The site on this target, a secreted protein, posed a mixed chemical problem. A cluster of acidic side chains lay beside aromatic and aliphatic patches, mostly on loops, so a binder had to cover greasy surface without stranding charged groups away from water. The binding predictions described here, structures and outcomes alike, came from computation rather than measurement.

Target sequence: MTSAAERPLLFLDVDGPLIPFGTSPDHPQAAATGAPTPADQGNPLLERLDPGIGPRLLALGCDLVWATTWMEKANEVVAPRIGLPNLPVADWPDTAADAGPDPRGLHWKTRRLVEWAAGRPFIWVDDEISSMDRLWVAAQHPGPSLLHRVEPARGLTDADLSAITDWLDLVTPR

Starting design, an 80-residue minibinder: MEKLLKKWDLFIEGLDTIAEVKKDDEKYIINLTYEKDSFTEKQKFSFKKDERMTPFFAYIKALKYADYLGKEIGEKLRNQ

Structure prediction before any mutation:
């Protein structure tokens, strides 16, 4: 069994980090380079995707995993628009059945992502990360983790990618 | 053909907001309506279903979109 030296995981959300929800011009995604993409899925927010972000995410050297309510549709409609290959997709089979606010204020993804990581170093890129999520993960996850909150108005920026790279250099020298 | 699954009455950035999740045979549909005084805005989003998707994911997405797009609209109205 191959083990231990596995690349860090990066759990990637879509709505927020890749699809920004803001009107501010201060942090434009990579300039829109083409006519609006047809909304073949009926979601005009797909036009907000930055077609250049995928190669930058791949360059981080992590094993990328979709952690998004888009589920497999992230591979069908998001990945090709941003230059990513198909990625593994995290699932939450128990969360939907047991749904109710976590009394500790944990995000509904948090426990499952720690289970998915299974002790591997991981990064979680999301716009909905709280201090309670950070505390719980620090207590429950035996390996290194970075819970990287992205401002949803801007989505992933150069500063975010630099911060992630800096963390990776500290915990998993390339 | 569209079946209503869940509806929320919300108040976001001073906007009376209705979020609805519906489905048909192929997709989940999110309808958002924002109102204040004479202002009205409606937005619609569709997501093709697959068998691993449950309504829970459509509900989460609807609430997130309602909140975030409501904040965008509120900002636009304040800057007029």
């Amino acid at each position: 069994m191959t083990s231990a030296a596995e690349r860090p995981l990066l759990f990637l959300d879509v709505d927020g980090p890749l699809i920004p929800f803001g009107t501010s011009p201060d942090h434009p995604q990579a300039a829109a380079t083409g006519a609006p993409t047809p909304a073949d899925q009926g979601n005009p927010l797909l036009e907000r995707l930055d077609p250049g972000i995928g190669p930058r995410l791949l360059a981080l050297g992590c094993d990328l995993v979709w952690a998004t309510t888009w589920m497999e549709k992230a591979n069908e409609v998001v990945a090709p628009r941003i230059g990513l290959p198909n990625l593994p997709v995290a699932d939450w089979p128990d969360t939907a059945a047991d749904a109710g606010p976590d009394p500790r204020g944990l995000h509904w993804k948090t426990r499952r992502l720690v289970e998915w990581a299974a002790g591997r170093p991981f990064i979680w890129v999301d716009d909905e990360i709280s201090s309670m999520d950070r505390l719980w993960v620090a207590a429950q996850h035996p390996g290194p983790s970075l819970l990287h909150r992205v401002e949803p108005a801007r989505g992933l920026t150069d500063a975010d990618l630099s911060a992630i790279t800096d963390w990776l250099d500290l915990v998993t020298p390339r | 053909m569209e079946k209503l699954l869940k509806k929320w009455d919300l108040f976001i950035e001073g906007l009376d907001t209705i979020a609805e999740v519906k489905k048909d045979d192929e997709k989940y549909i999110i309808n958002l309506t924002y109102e204040k005084d004479s202002f009205t805005e409606k937005q619609k989003f569709s997501f093709k279903k697959d068998e691993r998707m449950t309504p829970f994911f459509a509900y989460i997405k609807a609430l997130k979109y309602a909140d975030y797009l409501g904040k965008e609209i509120g900002e636009k109205l304040r800057n007029q």

The binder met the target with its fourth strand, the following loop and a helix. Each mutant was made from the best binder so far, the working design, and compared with it. Mutations always refer to the binder.

The first mutant was K44F+K49R+Y68Q. Both lysines only grazed the target, while the binder's helical Tyr68 lay against target Phe21 and Pro152 and hydrogen-bonded to Asp127. The predicted effect was neutral, and the starting design stayed. Gln68 kept the Phe21 and Pro152 contacts without the hydrogen bond, suggesting that the bond mattered little. The other new residues remained peripheral.

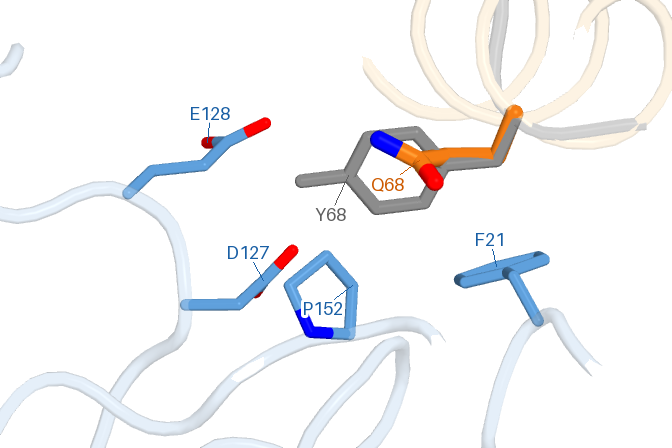
Y68Q near target Phe21, Asp127, Glu128 and Pro152, with the old side chain gray, the new one orange and target residues blue. These views use one predicted model apiece and draw its polar contacts as dashes; the text counts only contacts that most of the models share.

In S46I+R52K+M53L+K61M, the strand's Ser46 had shared a backbone hydrogen bond with target Gly42, and the loop's Met53 had touched target Met71 and Lys73. Binder Arg52 and Lys61 had formed salt bridges to target Glu72 and Asp15, respectively. This combination was predicted to impair binding. Ile46 kept the backbone bond, but Leu53 made little contact, and the salt bridges gave way to simple packing. Losing these interactions together may have been the cost.

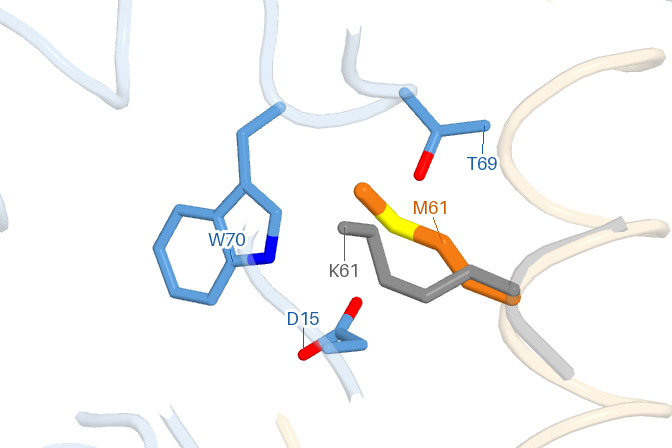
K61M beside target Asp15, Thr69 and Trp70.

F45W+F56M+Y65E changed three aromatic residues. Binder Phe45 had rested on target Asn43, Pro44 and Leu45, and Phe56 on target Thr95, Ala96 and Trp108. Binder Tyr65 had covered target Phe21 and Leu45 while hydrogen-bonding to Asp15. By the model, the mutant was far less likely to bind, and it could not be placed reliably. Glu65 would bring a negative charge toward target Asp15 and remove a ring, a plausible cause.

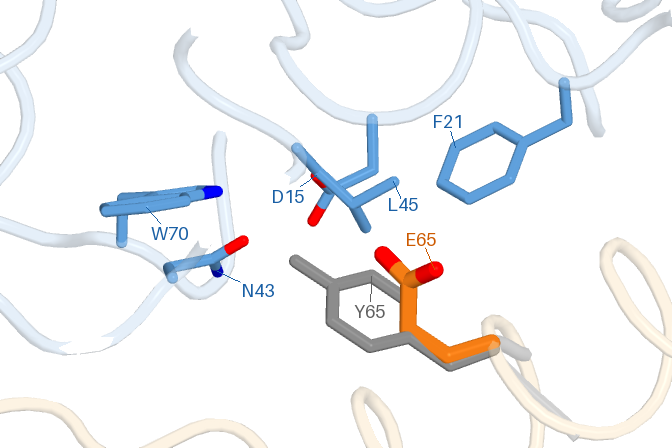
Y65E overlaid on the earlier pose, near target Asp15, Phe21 and Leu45.

Next came F45M+D50R+F57V. Besides Phe45 on the strand, it replaced the loop's Asp50, at the fringe of target Glu72 and Lys73, and the helix's Phe57, nestled among target Thr69, Met71, Trp92 and Trp108. The predicted effect was strongly negative, with no dependable binding geometry. Valine may be too short to fill that hydrophobic pocket, though it was not tested alone.

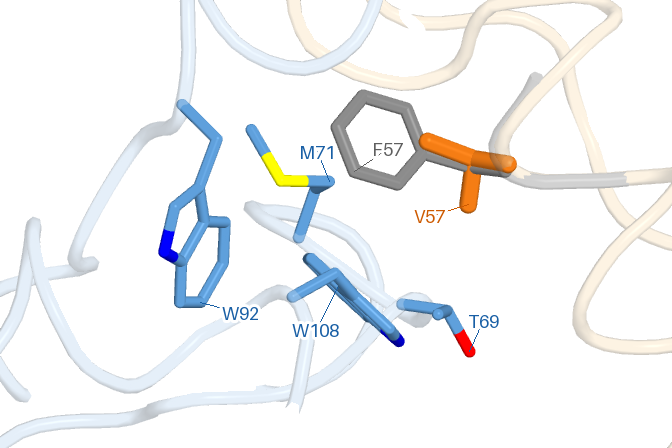
F57V overlaid on the earlier pose, among target Thr69, Met71, Trp92 and Trp108.

I60T+K61R+Y65R lay entirely on the helix. Binder Ile60 had touched target Thr69 and Trp108, Lys61 had bonded to target Asp15 and Thr69, and Tyr65 had reached from target Asp15 to Phe21. Affinity was expected to fall sharply, and no clear pose emerged. Arginines might seem suited to an acidic site, but extra charge probably could not replace the nonpolar surface lost at positions 60 and 65.

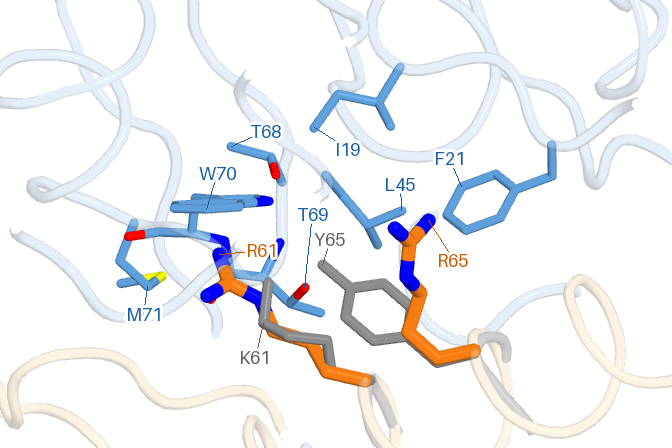
Y65R and K61R overlaid on the earlier pose, near target Phe21, Leu45, Thr69 and Trp70.

K44N+F45N+K48Y+F57V altered the strand's marginal Lys44, Phe45 by target Pro44, and Lys48 against target Lys73, along with the pocket residue Phe57. These mutations were predicted to destabilize the complex severely, leaving its arrangement uncertain. A second such result with Val57 added to the suspicion of an underfilled pocket, although both mutants had also changed binder Phe45.

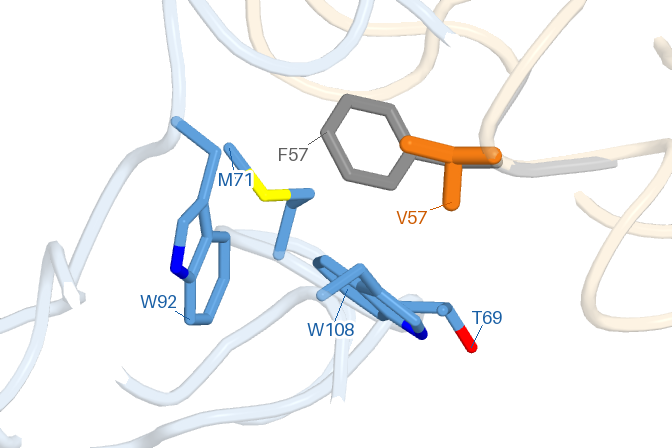
F57V overlaid on the earlier pose, with target Thr69, Met71, Trp92 and Trp108.

R52Q+K61I+K64M+L69Q involved the binder's Arg52 and Lys61 salt bridges, its Leu69 against target Phe21, and its helical Lys64. That lysine paired with target Asp13, Asp127 and Glu128 and hydrogen-bonded to the Asp15 backbone. Predicted binding was greatly impaired, and the model found no convincing placement. Methionine cannot compensate clustered carboxylates, so K64M was a likely contributor among several lost charges.

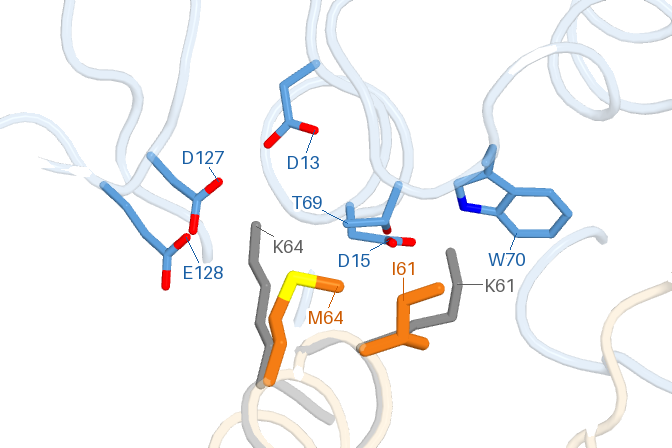
K64M and K61I overlaid on the earlier pose, near target Asp13, Asp15, Asp127 and Glu128.

In E13D+S46I+M53L+F57L, binder Glu13 had no lasting contact, Ser46 adjoined target Gly42, Met53 touched target Met71 and Lys73, and Phe57 occupied the tryptophan-lined pocket. The mutant was predicted to improve binding and became the working design. Leu57 reached the same pocket residues as phenylalanine, so an aromatic ring was apparently unnecessary. Ile46 kept the backbone bond, Leu53 just brushed target Thr69, and Asp13 stayed clear. These contacts did not explain the gain.

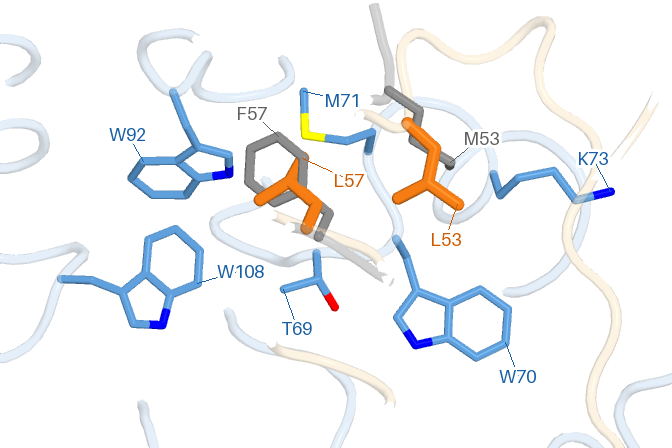
F57L and M53L near target Thr69, Met71, Lys73, Trp92 and Trp108.

E51Y+L57D+Y65L changed the loop's non-contacting Glu51, the new pocket residue Leu57, and Tyr65 by target Asp15 and Phe21. A large loss of affinity was expected, and the binder had no well-defined position. Burying aspartate among methionine and tryptophans would be costly, and Leu65 could not hydrogen-bond to target Asp15. Either might account for the result.

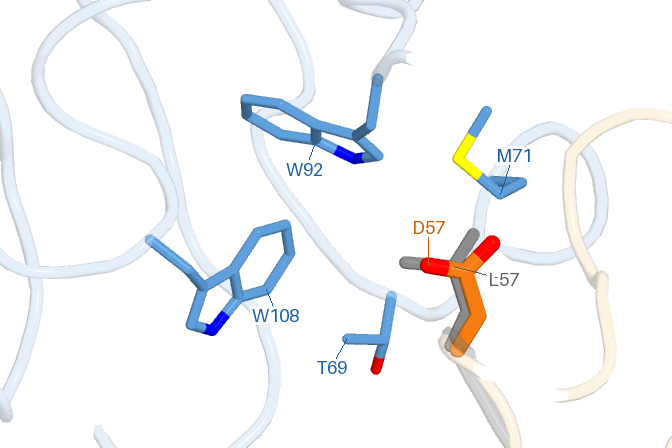
L57D overlaid on the earlier pose, among target Thr69, Met71, Trp92 and Trp108.

I46L+F56M+L69I exchanged hydrophobic residues where binder Ile46 met target Gly42, Phe56 met target Trp108, and Leu69 met target Phe21. Predicted binding was essentially unchanged, so the working design stayed. Leu46 remained against Gly42 without the backbone bond, Met56 only grazed target Ala97, and Ile69 still touched Phe21. These positions appeared to have some latitude.

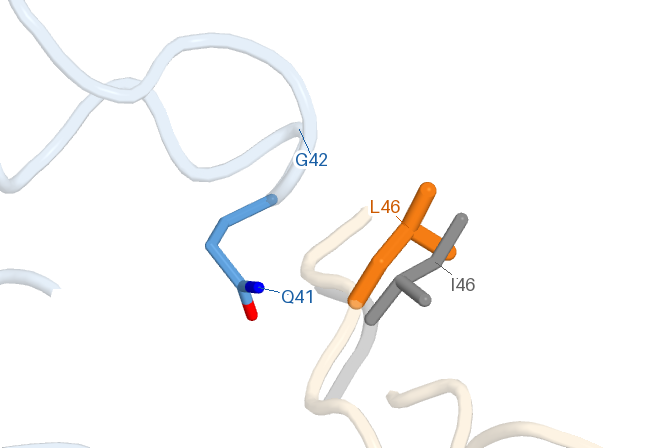
I46L beside target Gln41 and Gly42.

K44R+I60L+K61L replaced the binder's peripheral Lys44, Ile60 against target Thr69 and Trp108, and Lys61 with its bonds to target Asp15 and Thr69. The predicted effect was negative. Arg44 reached target Ala39, but Leu60 kept only Trp108, Leu61 made scant contact, and binder Phe56 left Trp108. Looser packing around target Thr69 may have outweighed the new contact.

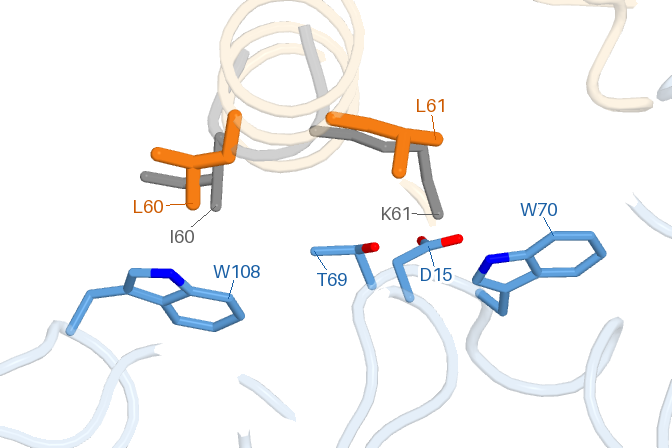
K61L and I60L near target Asp15, Thr69, Trp70 and Trp108.

Q43Y+F56K+Y68L changed the strand's Gln43, which had no consistent partner, Phe56 on target Trp108, and Tyr68 by target Phe21, Asp127 and Pro152. It was predicted to stabilize the complex and was carried forward as the working design. Tyr43 lay against target Thr33 and hydrogen-bonded to its backbone, Leu68 retained Phe21 and Pro152, and Lys56 made little contact. Binder Tyr65 also gained a hydrogen bond to target Asn43. The longer reach of Tyr43 plausibly helped, but its contribution was not isolated.

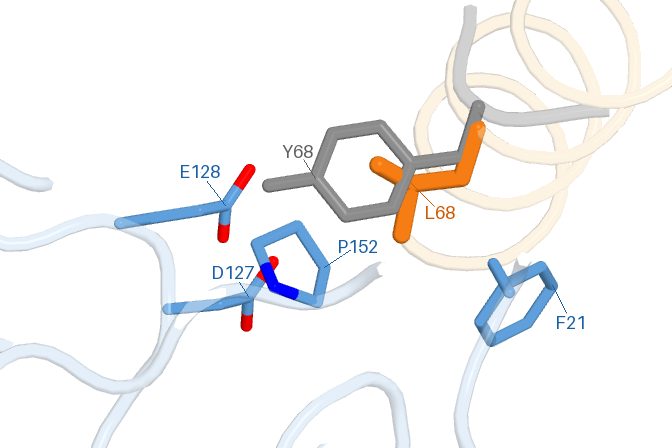
Y68L near target Phe21, Asp127, Glu128 and Pro152.

In T17V+R52K+K61M, binder Thr17 was outside the interface, and Arg52 by now touched target Met71 and bonded to the Val89 backbone. Binder Lys61 had added target Trp70 to its Asp15 and Thr69 contacts. The model rated this mutant about as likely to bind, and it was not adopted. Lys52 kept Met71, while Met61 kept Thr69 and Trp70. In this background, a long flexible chain at 61 seemed sufficient without the salt bridge.

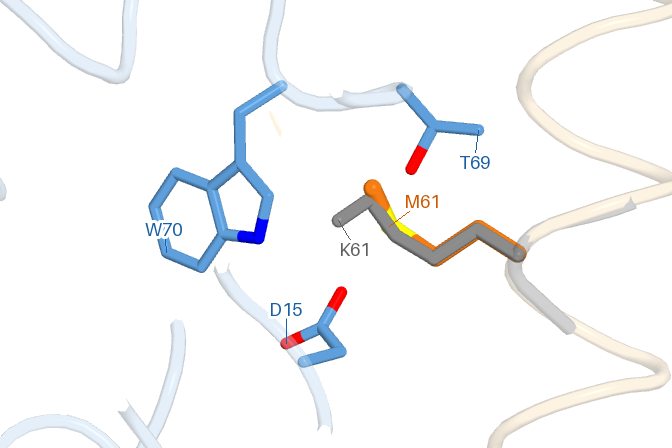
K61M with target Asp15, Thr69 and Trp70.

K23E+F45A+R52K altered the binder's non-contacting Lys23, Phe45 over target Asn43 to Leu45, and Arg52 by target Met71 and Val89. No clear change in affinity was expected, and the working design stood. Ala45 touched only Asn43, and Lys52 only Met71, while binder Lys56 gained a salt bridge to target Asp98. The ring at 45 thus appeared dispensable here, though that new bridge may have offset its loss.

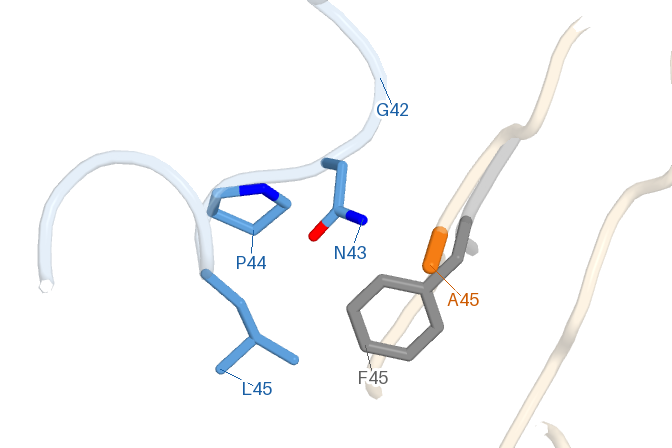
F45A beside target Gly42, Asn43, Pro44 and Leu45.

Y43I+K64R+Y65N replaced binder Tyr43 at target Thr33, Lys64 in the acidic cluster, and Tyr65 over target Asp15, Phe21 and Leu45. The mutations were predicted to impair binding greatly. Ile43 lost Thr33. Arg64 kept the salt bridges and added target Asp126, but came close to the like-charged target Lys109. Asn65 still hydrogen-bonded to Asp15 yet lost the nonpolar contacts, hinting that the bond could not stand in for the ring.

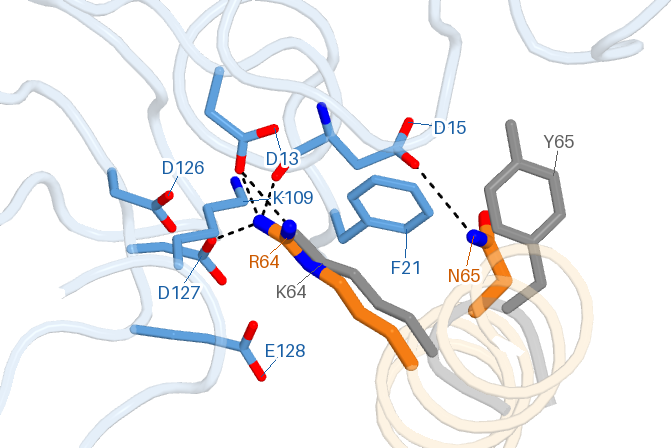
K64R and Y65N near target Asp13, Asp15, Phe21, Lys109 and Asp126 to Glu128.

R52H+T54V+K61M changed the loop's Arg52, at target Met71 and Val89, its non-contacting Thr54, and Lys61, paired with target Asp15. Predicted stability was about the same, so nothing was carried forward. His52 kept Met71, and Met61 again lay against target Thr69 and Trp70, supporting the idea that packing could serve there. Binder Asp50 gained a salt bridge to target Lys73 but also approached target Glu76.

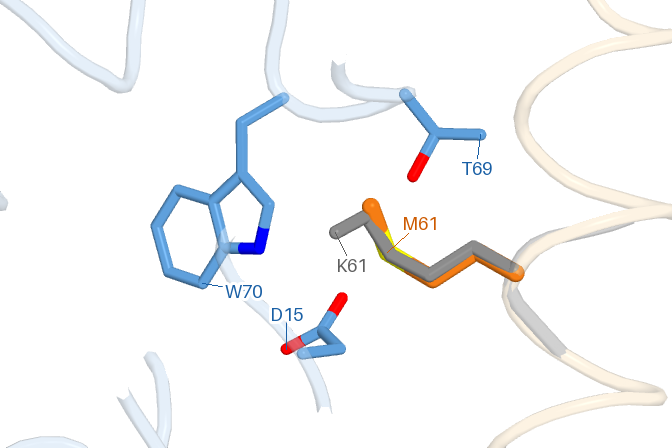
K61M next to target Asp15, Thr69 and Trp70.

In E41N+I46D+K56R+Y65M, the strand's Glu41 and Ile46 had touched target Gly34 and Gly42, respectively. Binder Lys56 had skimmed target Ala96 and Ala97, and Tyr65 had bonded to target Asp15 and Asn43. The mutant was expected to reduce affinity. Asn41 lost contact, Asp46 traded Gly42 for target Lys73, and Arg56 stayed marginal. Met65 made no hydrogen bonds and missed target Phe21, so both strand and helix probably lost grip.

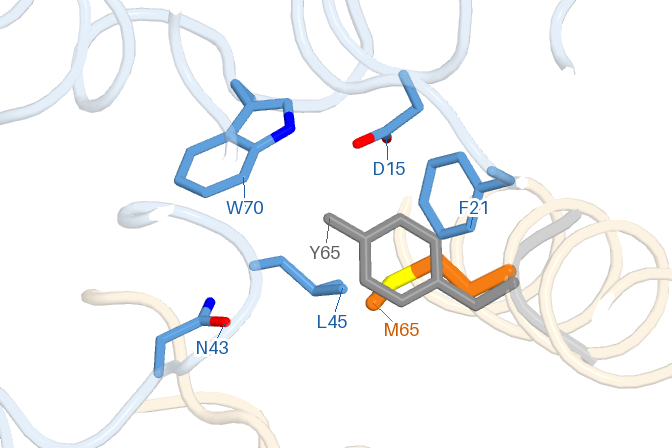
Y65M near target Asp15, Phe21, Asn43 and Leu45.

D13E+Y43Q+K61F restored two starting residues, at the binder's non-contacting position 13 and at Tyr43 beside target Thr33, and replaced Lys61 between target Asp15, Thr69 and Trp70. The predicted effect was strongly negative. Gln43 lost Thr33, and although Phe61 touched Thr69 and Trp70, the pose shifted and binder Arg52 left target Met71 and Val89. A rigid ring may fit poorly where methionine was tolerated, and losing Tyr43 may have added to the cost.

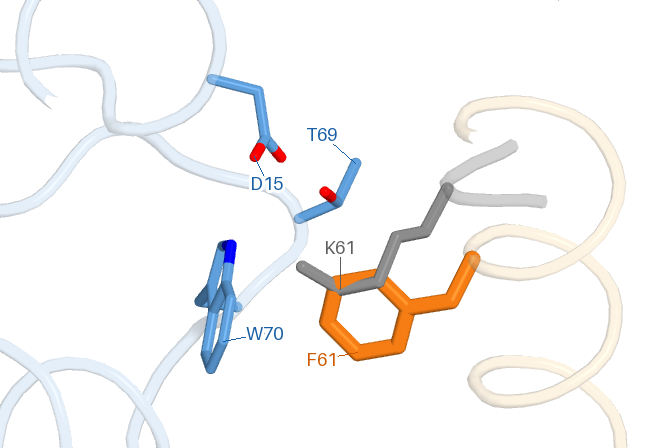
K61F beside target Asp15, Thr69 and Trp70.

The best design overall carried E13D+Q43Y+S46I+M53L+F56K+F57L+Y68L. It had a confidently modelled interface and was predicted to bind better than the start.

Final sequence: MEKLLKKWDLFIDGLDTIAEVKKDDEKYIINLTYEKDSFTEKYKFIFKKDERLTPKLAYIKALKYADLLGKEIGEKLRNQ

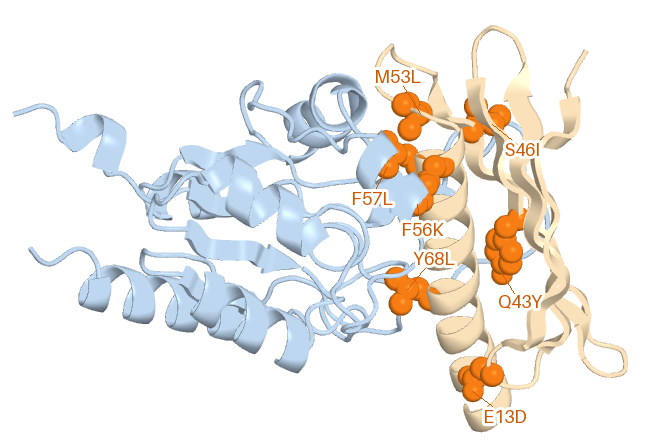
The final complex, with the target pale blue, the binder pale orange and side chains that differ from the start as orange spheres.

Because mutations always came in groups, the preferences at single positions remained inferences. The predictions favored a helix with lysine at 64 facing target Asp13, Asp127 and Glu128, and tyrosine at 65 both bonding to target Asp15 and covering Phe21 and Leu45. Every mutant that replaced either scored worse. They also favored leucine or phenylalanine at 57 for the pocket of target Met71, Trp92 and Trp108, with isoleucine at 60 alongside. At 61, lysine served well, and methionine matched it in the later background. On the strand, the predictions favored tyrosine at 43 reaching target Thr33, while positions 45, 52, 56 and 68 allowed more variety. The choices to avoid, by the model, were a small or acidic residue at 57, a branched or aromatic one at 61, an uncharged one at 64, and loss of either tyrosine at 43 or 65.